Side-chain substitutions in a nanobody directed at an adenine methyltransferase

The target is an adenine methyltransferase from Pseudomonadota: MSVHFSSQTDNWATPIEYFNNLSKLFNFTLDPCASASNAKAPKFFTVEQDGLAQCWETEGAVFLNPPYGRGISKWIAKAYQTALDGTPVVCLLPARTDTRWWRDYCSKGIVHFVSGRLKFGGAKYNAPFPCAIVIFANLDARAV

The starting binder is a nanobody, numbered sequentially along its chain: EVQLVESGGGLVQAGGSLRLSCVASGIILELIITAWYRQPPGNERDWVATILRSYTNAADSVKGRFTVSRDNAKNTLYLQMNSLEPEDTATYYCWDLESDIWGQGTLVTVSS

This is the structural model for those sequences.
Amino acid sequence: MSVHFSSQTDNWATPIEYFNNLSKLFNFTLDPCASASNAKAPKFFTVEQDGLAQCWETEGAVFLNPPYGRGISKWIAKAYQTALDGTPVVCLLPARTDTRWWRDYCSKGIVHFVSGRLKFGGAKYNAPFPCAIVIFANLDARAV
Amino acid sequence: EVQLVESGGGLVQAGGSLRLSCVASGIILELIITAWYRQPPGNERDWVATILRSYTNAADSVKGRFTVSRDNAKNTLYLQMNSLEPEDTATYYCWDLESDIWGQGTLVTVSS
Repeated sequence: MSVHFSSQTDNWATPIEYFNNLSKLFNFTLDPCASASNAKAPKFFTVEQDGLAQCWETEGAVFLNPPYGRGISKWIAKAYQTALDGTPVVCLLPARTDTRWWRDYCSKGIVHFVSGRLKFGGAKYNAPFPCAIVIFANLDARAV
Repeated sequence: EVQLVESGGGLVQAGGSLRLSCVASGIILELIITAWYRQPPGNERDWVATILRSYTNAADSVKGRFTVSRDNAKNTLYLQMNSLEPEDTATYYCWDLESDIWGQGTLVTVSS
């Protein structure tokens, strides 16, 4: 498949219905990839603050909806490491199961594929790609 | 066609227990976000509990008393309600986020 979306659309807003229901399961206290108008947690980092350069340790869980472009693997690697360090990270990601970052990280999380296509940010049309919720929590050492 | 059918409601005295069931057809409950809601007489529907895979949570007003669970083999969602109070009187609905489908509801009446 060769369908791509532009870099201008990499910052998809999380559909409110999915977020509201995820927030009933997780106490989101950090959103490392947000805007001031769009933040999904009390503490957040904006593009200007560069969430990748920040510490993601937080009392609750991290909600991550990263840019869906070429750099997404860096965000996912940090999410995985943050969970290994003891902070759960719940990610909303494109369901690109054919990618290296999926095989290396997402396959090790709890994956919930979203049926159908999400409508982001009040857009008239659904996103051109399927999505998944990937939960990095209770990894290896903390299962006990 | 997706269908959700609730059962297990009835009349119970305060302090009692009930277990509600929601049998699903046309959808696999393990793969989706599902929830229990309740609508007290004359009021809006209120969230009760949500389940996704192995993660669950319940509203503060029922936490410690109500437990949501799922039997994947039976494709059935459960709500175990203990220490019932008259304020728990409501019609209880199961709900599926993906299809935005509600069941028909099952009435729970808690007498003092």

All structures and binding outcomes described here are computational predictions rather than measurements.

The first variant, N57R+L97F, sends computed binding sharply down from the starting design. In CDR2, Asn57 hydrogen-bonds to the backbone of target Lys24 and lies against Leu25, whereas arginine finds no lasting partner. In CDR3, Phe97 extends the leucine's contacts with target Tyr18 and Asn21 to Leu22 and Leu25. However, the binder shifts, and its framework Tyr37 loses a hydrogen bond to Lys24. The lost bonds may outweigh the added packing.

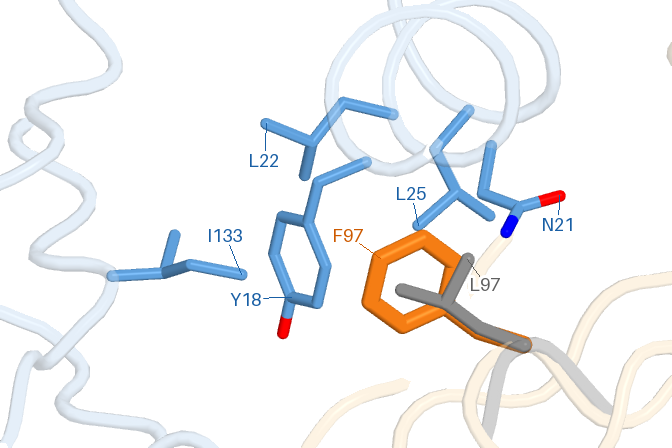
L97F beside target Tyr18, Asn21, Leu22 and Leu25, with the old side chain gray, the new one orange and target residues blue. Here and below, any dashes link polar atoms that lie close in one sampled model; only those that persist from model to model count as bonds in the text.

With I33D+E98T, computed binding also goes far down, and no reliable complex is predicted. The starting binder rests Ile33 of CDR1 against target Tyr18 and hydrogen-bonds to target Ser115 through Glu98 of CDR3. Aspartate would bring charge into a nonpolar contact, and threonine may be too short to reach the serine.

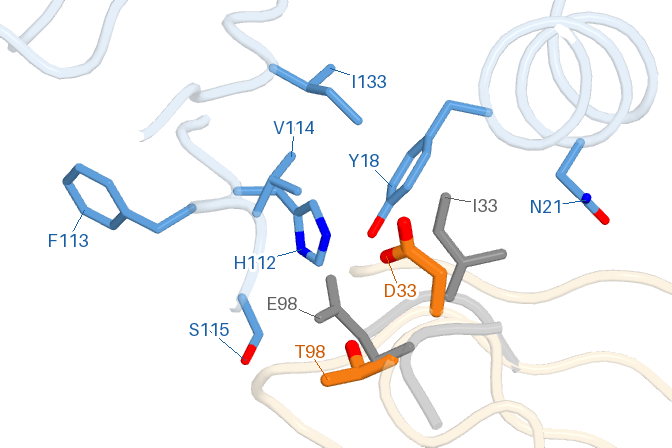
I33D+E98T laid onto the earlier pose, near target Tyr18, His112 and Ser115.

W95E+L97F lowers computed binding. Trp95 of CDR3 lies against target Asn21, and the glutamate replacing it holds no consistent contact. Phe97 here reaches only Tyr18 and Asn21, as leucine does. Binder Ile33 gains target His112 and binder Glu98 gains target Tyr18, but these apparently do not make up for the missing indole ring.

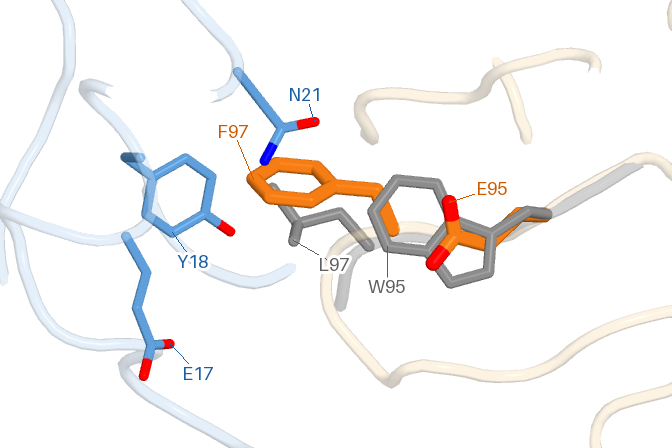
W95E+L97F near target Glu17, Tyr18 and Asn21.

Computed binding goes down for L52F+T56V as well. In CDR2, Leu52 touches target Leu25 and Ile135, while the bulkier phenylalanine moves to Ile110, Val111 and His112 on a target strand. Val56 loses the threonine's faint contact with Leu25. The binder shifts, gaining contacts through Ile33 and Thr50, but its Tyr37, Trp47 and Asn57 give up their interactions with target Lys24, a plausible source of the decline.

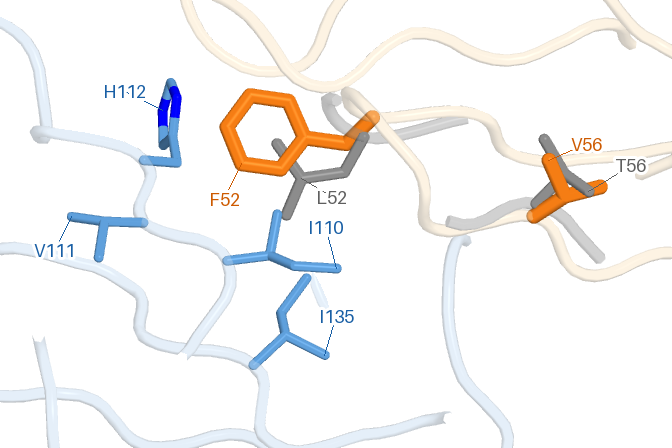
L52F+T56V with target Ile110, Val111, His112 and Ile135.

I33P+L97F raises computed binding and replaces the starting design as the current lead. Pro33 sits against target Leu25 and His112, where isoleucine met Tyr18, and Phe97 covers Tyr18, Asn21, Leu22 and Leu25 along the target helix. In the shifted pose, binder Tyr37 bonds to the backbone of Lys24 and binder Thr50 to that of Leu25, while Trp47 leaves Lys24 and Leu52 leaves Leu25. The compact proline and broad aromatic ring seem to suit this largely nonpolar surface together. Phe97 also occurs in the unfavorable variants above, so its value probably depends on its companions.

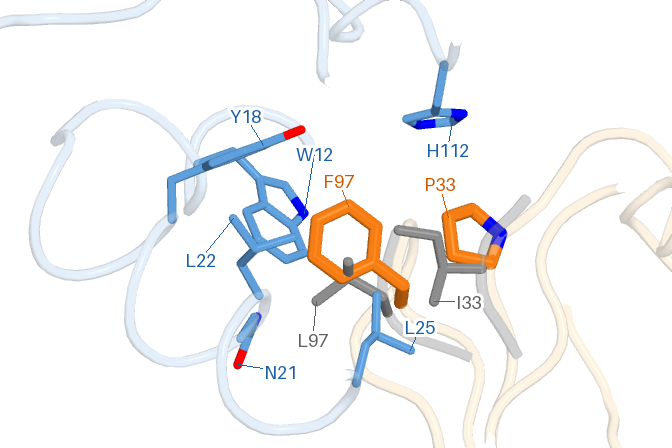
I33P+L97F among target Tyr18, Asn21, Leu22, Leu25 and His112.

Made on this lead, P33S+L52D brings a steep fall in computed binding and leaves the binder's placement uncertain. In the lead, Pro33 and Leu52 both lie against target His112, with the proline also on Leu25. Serine and aspartate offer little nonpolar surface, and burying a carboxylate here would probably be costly.

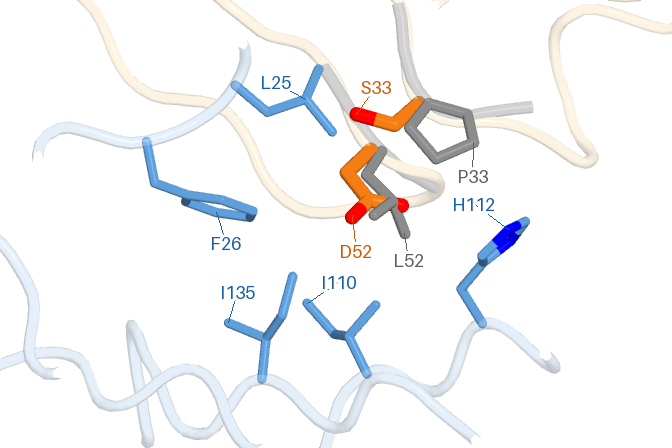
P33S+L52D laid onto the lead's pose, near target Leu25, Ile110 and His112.

For L31M+L52P, computed binding goes down heavily, again without a dependable pose. Leu31 of CDR1 only grazes target His112, whereas Leu52 makes a fuller contact with it. Proline at position 52 could shorten that reach and distort CDR2, although the methionine's share of the loss is unknown.

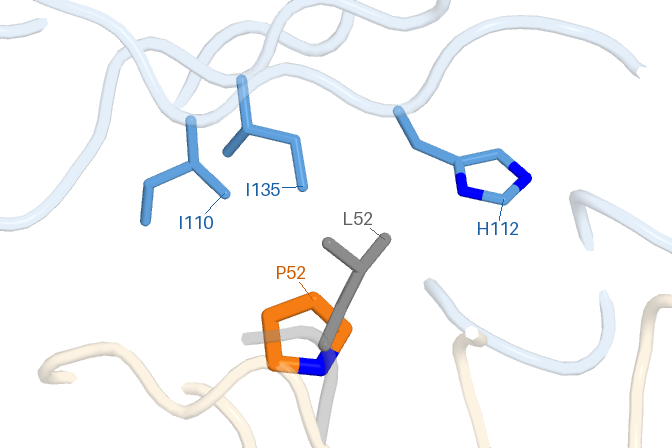
L52P laid onto the lead's pose, near target Ile110, His112 and Ile135.

T34S+T50I produces a large drop in computed binding. Position 34 of CDR1 merely brushes target Leu25 with either side chain. Thr50 of CDR2 both rests on Leu25 and hydrogen-bonds to its backbone. Isoleucine keeps the nonpolar contact and adds target Phe26, but has no hydroxyl and loses the bond. The extra packing appears to be a poor exchange for that polar anchor.

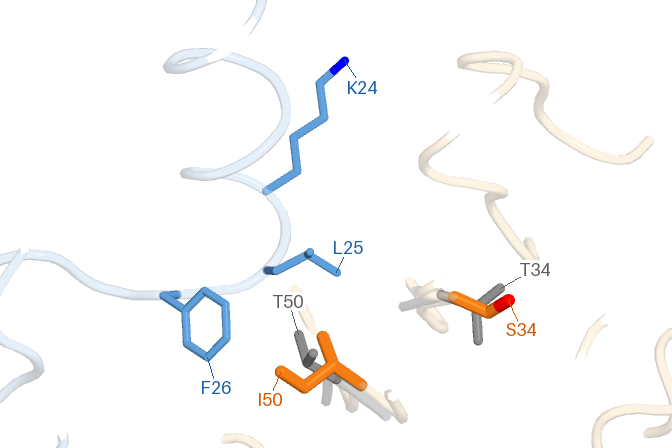
T34S+T50I beside target Lys24, Leu25 and Phe26.

S54A+D100S leaves computed binding essentially level, and the current lead is kept. Position 54 of CDR2 stays at the fringe of target Ile110. In CDR3, the salt bridge from Asp100 to target Lys24 gives way to a hydrogen bond from serine to Asn21. Binder Leu52 also gains target Ile110, and binder Glu98 settles against His112. The salt bridge thus seems replaceable, at least when other contacts compensate.

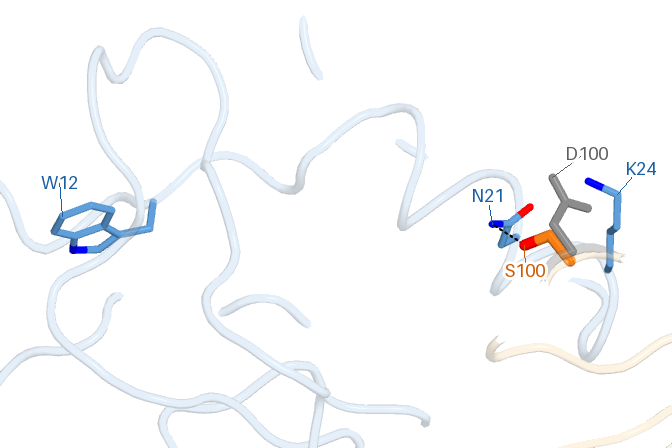
D100S with target Trp12, Asn21 and Lys24.

Computed binding goes far down with W95V+D100N, for which no trustworthy arrangement emerges. The lead's Trp95 spans target Asn21, Lys24 and Leu25, a stretch that valine is too small to cover. Asparagine removes the charge that pairs binder position 100 with Lys24. Since the preceding variant tolerates losing that charge, the missing tryptophan is the likelier cause.

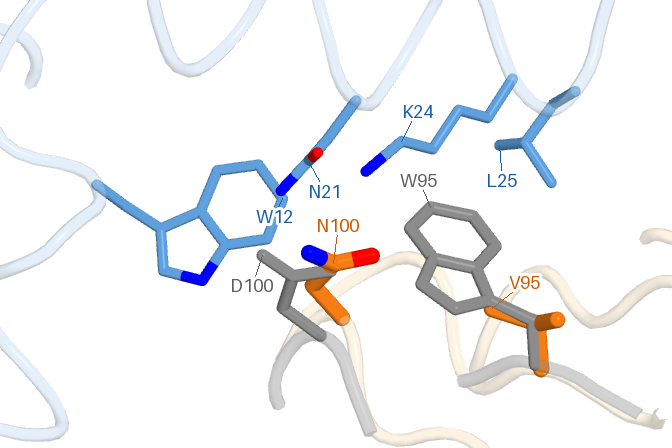
W95V+D100N laid onto the lead's pose, near target Asn21, Lys24 and Leu25.

L52F+Y55D cuts computed binding severely. Tyr55 of CDR2 normally covers a hydrophobic patch formed by target Phe26, Ile110, Ile135 and Ala137. Aspartate instead meets Asn27, and Phe52 moves from the leucine's place at His112 to Phe26 and Pro88. The binder adopts a different pose, which suggests that the tyrosine, the leucine or both help to fix its orientation.

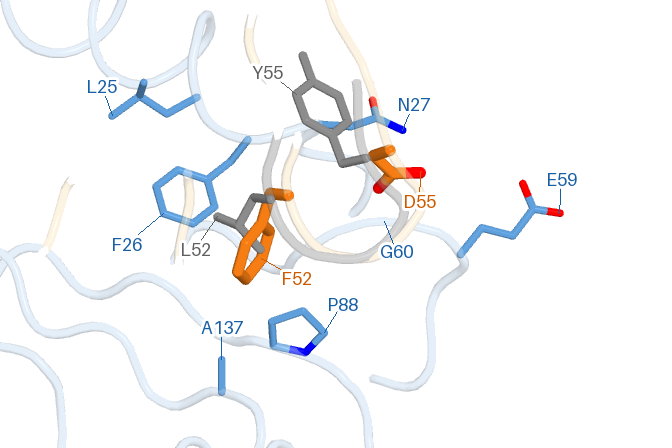
L52F+Y55D near target Phe26, Asn27, Pro88 and Ala137.

Under L31R+F97W, computed binding goes down. Arg31 hydrogen-bonds to target His112, which leucine only skims, but does so through its backbone and not its charged group. Trp97 keeps target Tyr18, Asn21 and Leu25 and reaches Val114 and Ile133, yet loses Leu22. The larger ring may fit the helix less closely despite its wider reach.

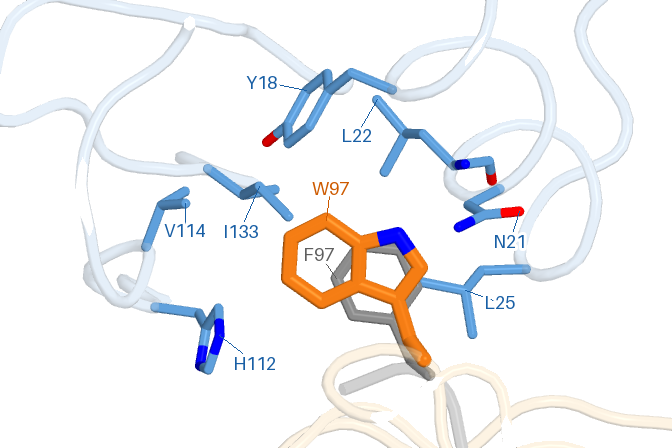
F97W among target Tyr18, Leu22, Leu25, Val114 and Ile133.

W95Y+F97Y takes computed binding a long way down, and the predicted pose is unreliable. In the lead, these CDR3 rings jointly cover the target helix from Tyr18 to Leu25. Tyrosine is smaller than tryptophan at position 95 and adds a hydroxyl near the target's leucines at position 97. Either change could be responsible, but aromatic character alone is evidently not enough.

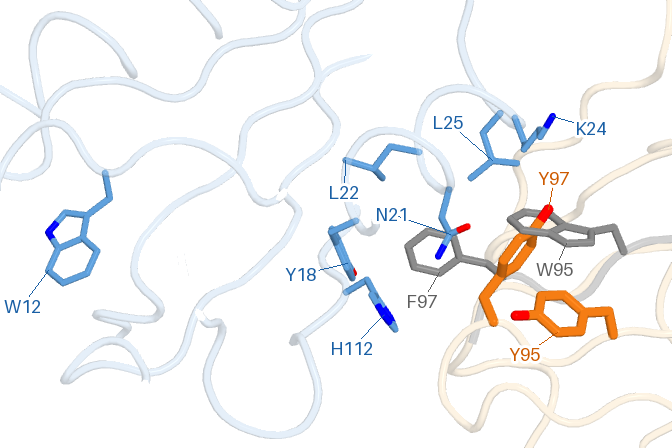
W95Y+F97Y near target Tyr18, Asn21, Leu22, Lys24 and Leu25.

A large loss of computed binding follows L31R+F97E. Arg31 stays marginal to target His112, and Glu97 retains only Leu25 from the phenylalanine's footprint. Binder Glu98 also loses its hydrogen bond to His112. This variant differs from L31R+F97W only at position 97, so its deeper decline traces to glutamate, whose charge presumably suits the site much less than an aromatic ring does.

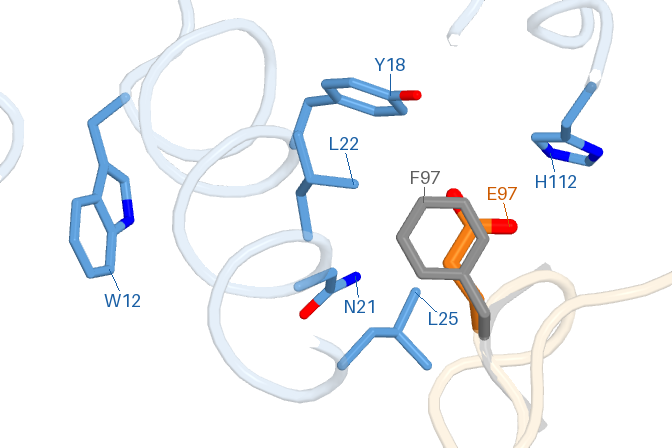
F97E beside target Tyr18, Asn21, Leu22 and Leu25.

With L31F+F97H, computed binding declines. Phe31 forms a backbone hydrogen bond to target His112 in place of the leucine's glancing contact. The smaller, more polar His97 preserves target Tyr18, Asn21 and Leu25 but misses Leu22. Tryptophan and glutamate miss it too, suggesting that reaching this leucine is part of phenylalanine's advantage.

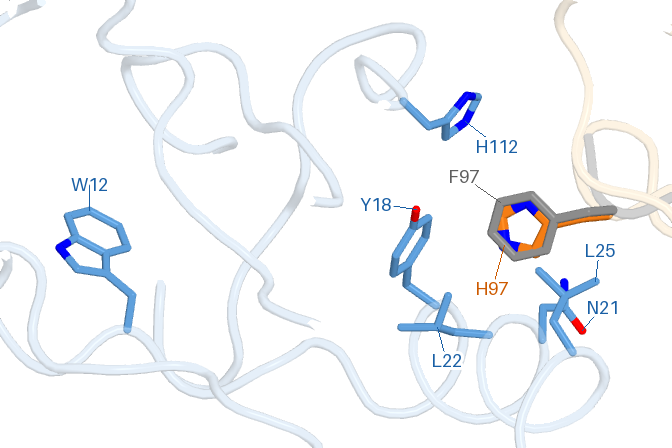
F97H beside target Tyr18, Asn21, Leu22 and Leu25.

Computed binding goes up with T34L+L52I, which becomes the current lead. Leu34, like threonine, has only slight contact with target Leu25. Ile52 leaves the leucine's position against target His112 and nestles against Phe26 and Ile135. Its branched aliphatic side chain plausibly fits this hydrophobic patch better, although a contribution from Leu34 within the binder cannot be excluded.

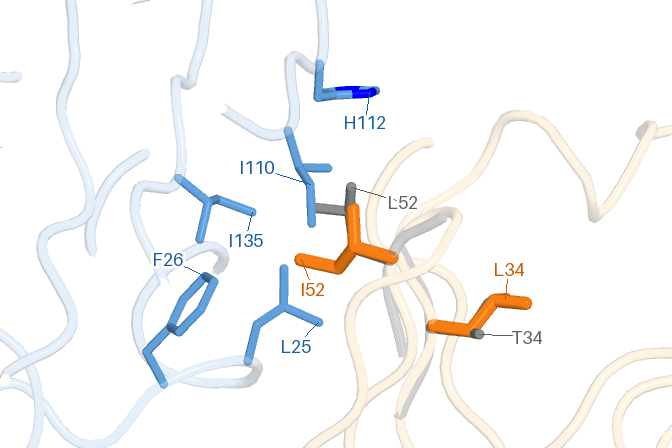
T34L+L52I with target Leu25, Phe26, His112 and Ile135.

Applied to the new lead, L31F+T50N drives computed binding sharply down. Phe31 loses even the leucine's light touch on target His112. Asn50 keeps the hydrogen bond to the backbone of target Leu25 but lacks the threonine's packing there, and a salt bridge regained between binder Asp100 and target Lys24 does not offset the loss. Together with T50I, this suggests that position 50 needs both hydrogen bonding and nonpolar contact, though neither substitution is tested alone.

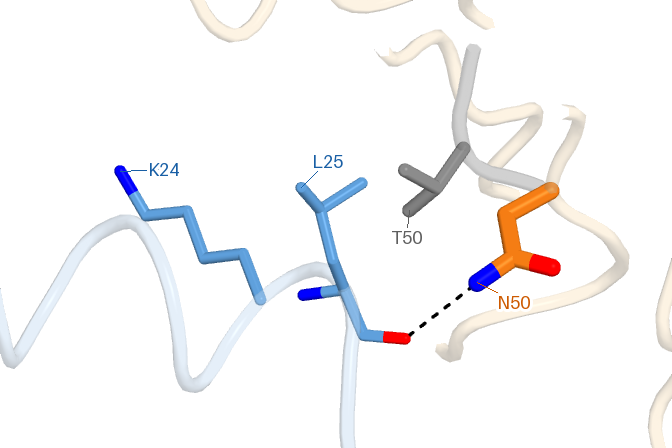
T50N next to target Lys24 and Leu25.

The best design overall carries I33P+T34L+L52I+L97F. Its computed binding is above that of the starting design, and its interface is predicted with confidence: EVQLVESGGGLVQAGGSLRLSCVASGIILELIPLAWYRQPPGNERDWVATIIRSYTNAADSVKGRFTVSRDNAKNTLYLQMNSLEPEDTATYYCWDFESDIWGQGTLVTVSS

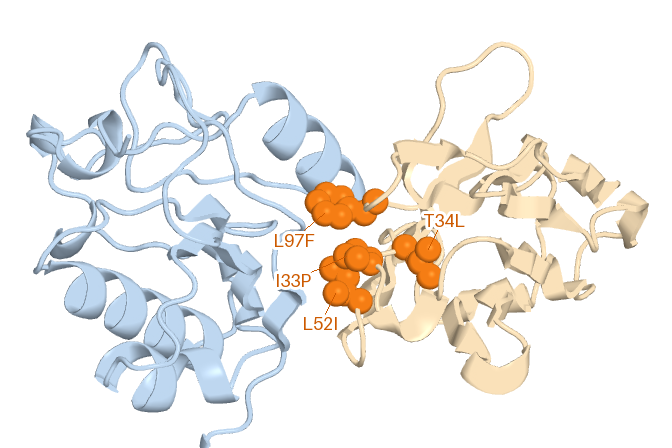
The final complex, with the target pale blue, the binder pale orange and side chains that differ from the start as orange spheres.

The predictions favor a binder that covers the target helix from Tyr18 to Leu25 and the neighboring hydrophobic patch with closely fitted side chains. On the helix, they favor tryptophan at binder position 95 and phenylalanine at 97, with Pro33 bridging target Leu25 and His112. On the patch of target Phe26, Ile110, Ile135 and Ala137, they favor isoleucine at position 52 and an aromatic Tyr55, with Arg53 alongside Ile110. The polar anchors are hydrogen bonds from binder Tyr37 and Thr50 to the backbone of target Lys24 and Leu25, and from binder Glu98 to target His112. Framework Trp102 also rests on Lys24, while binder positions 54 and 100 appear more tolerant of change.

Because the substitutions come in pairs, these preferences remain inferences. The predictions weigh against acidic residues at binder positions 33, 52, 55, 95 and 97, a smaller side chain at 95, proline or phenylalanine at 52, and replacements for Thr50 that keep only one of its roles. Additional contacts do not appear to help when they come at the expense of the hydrogen bonds to the target helix.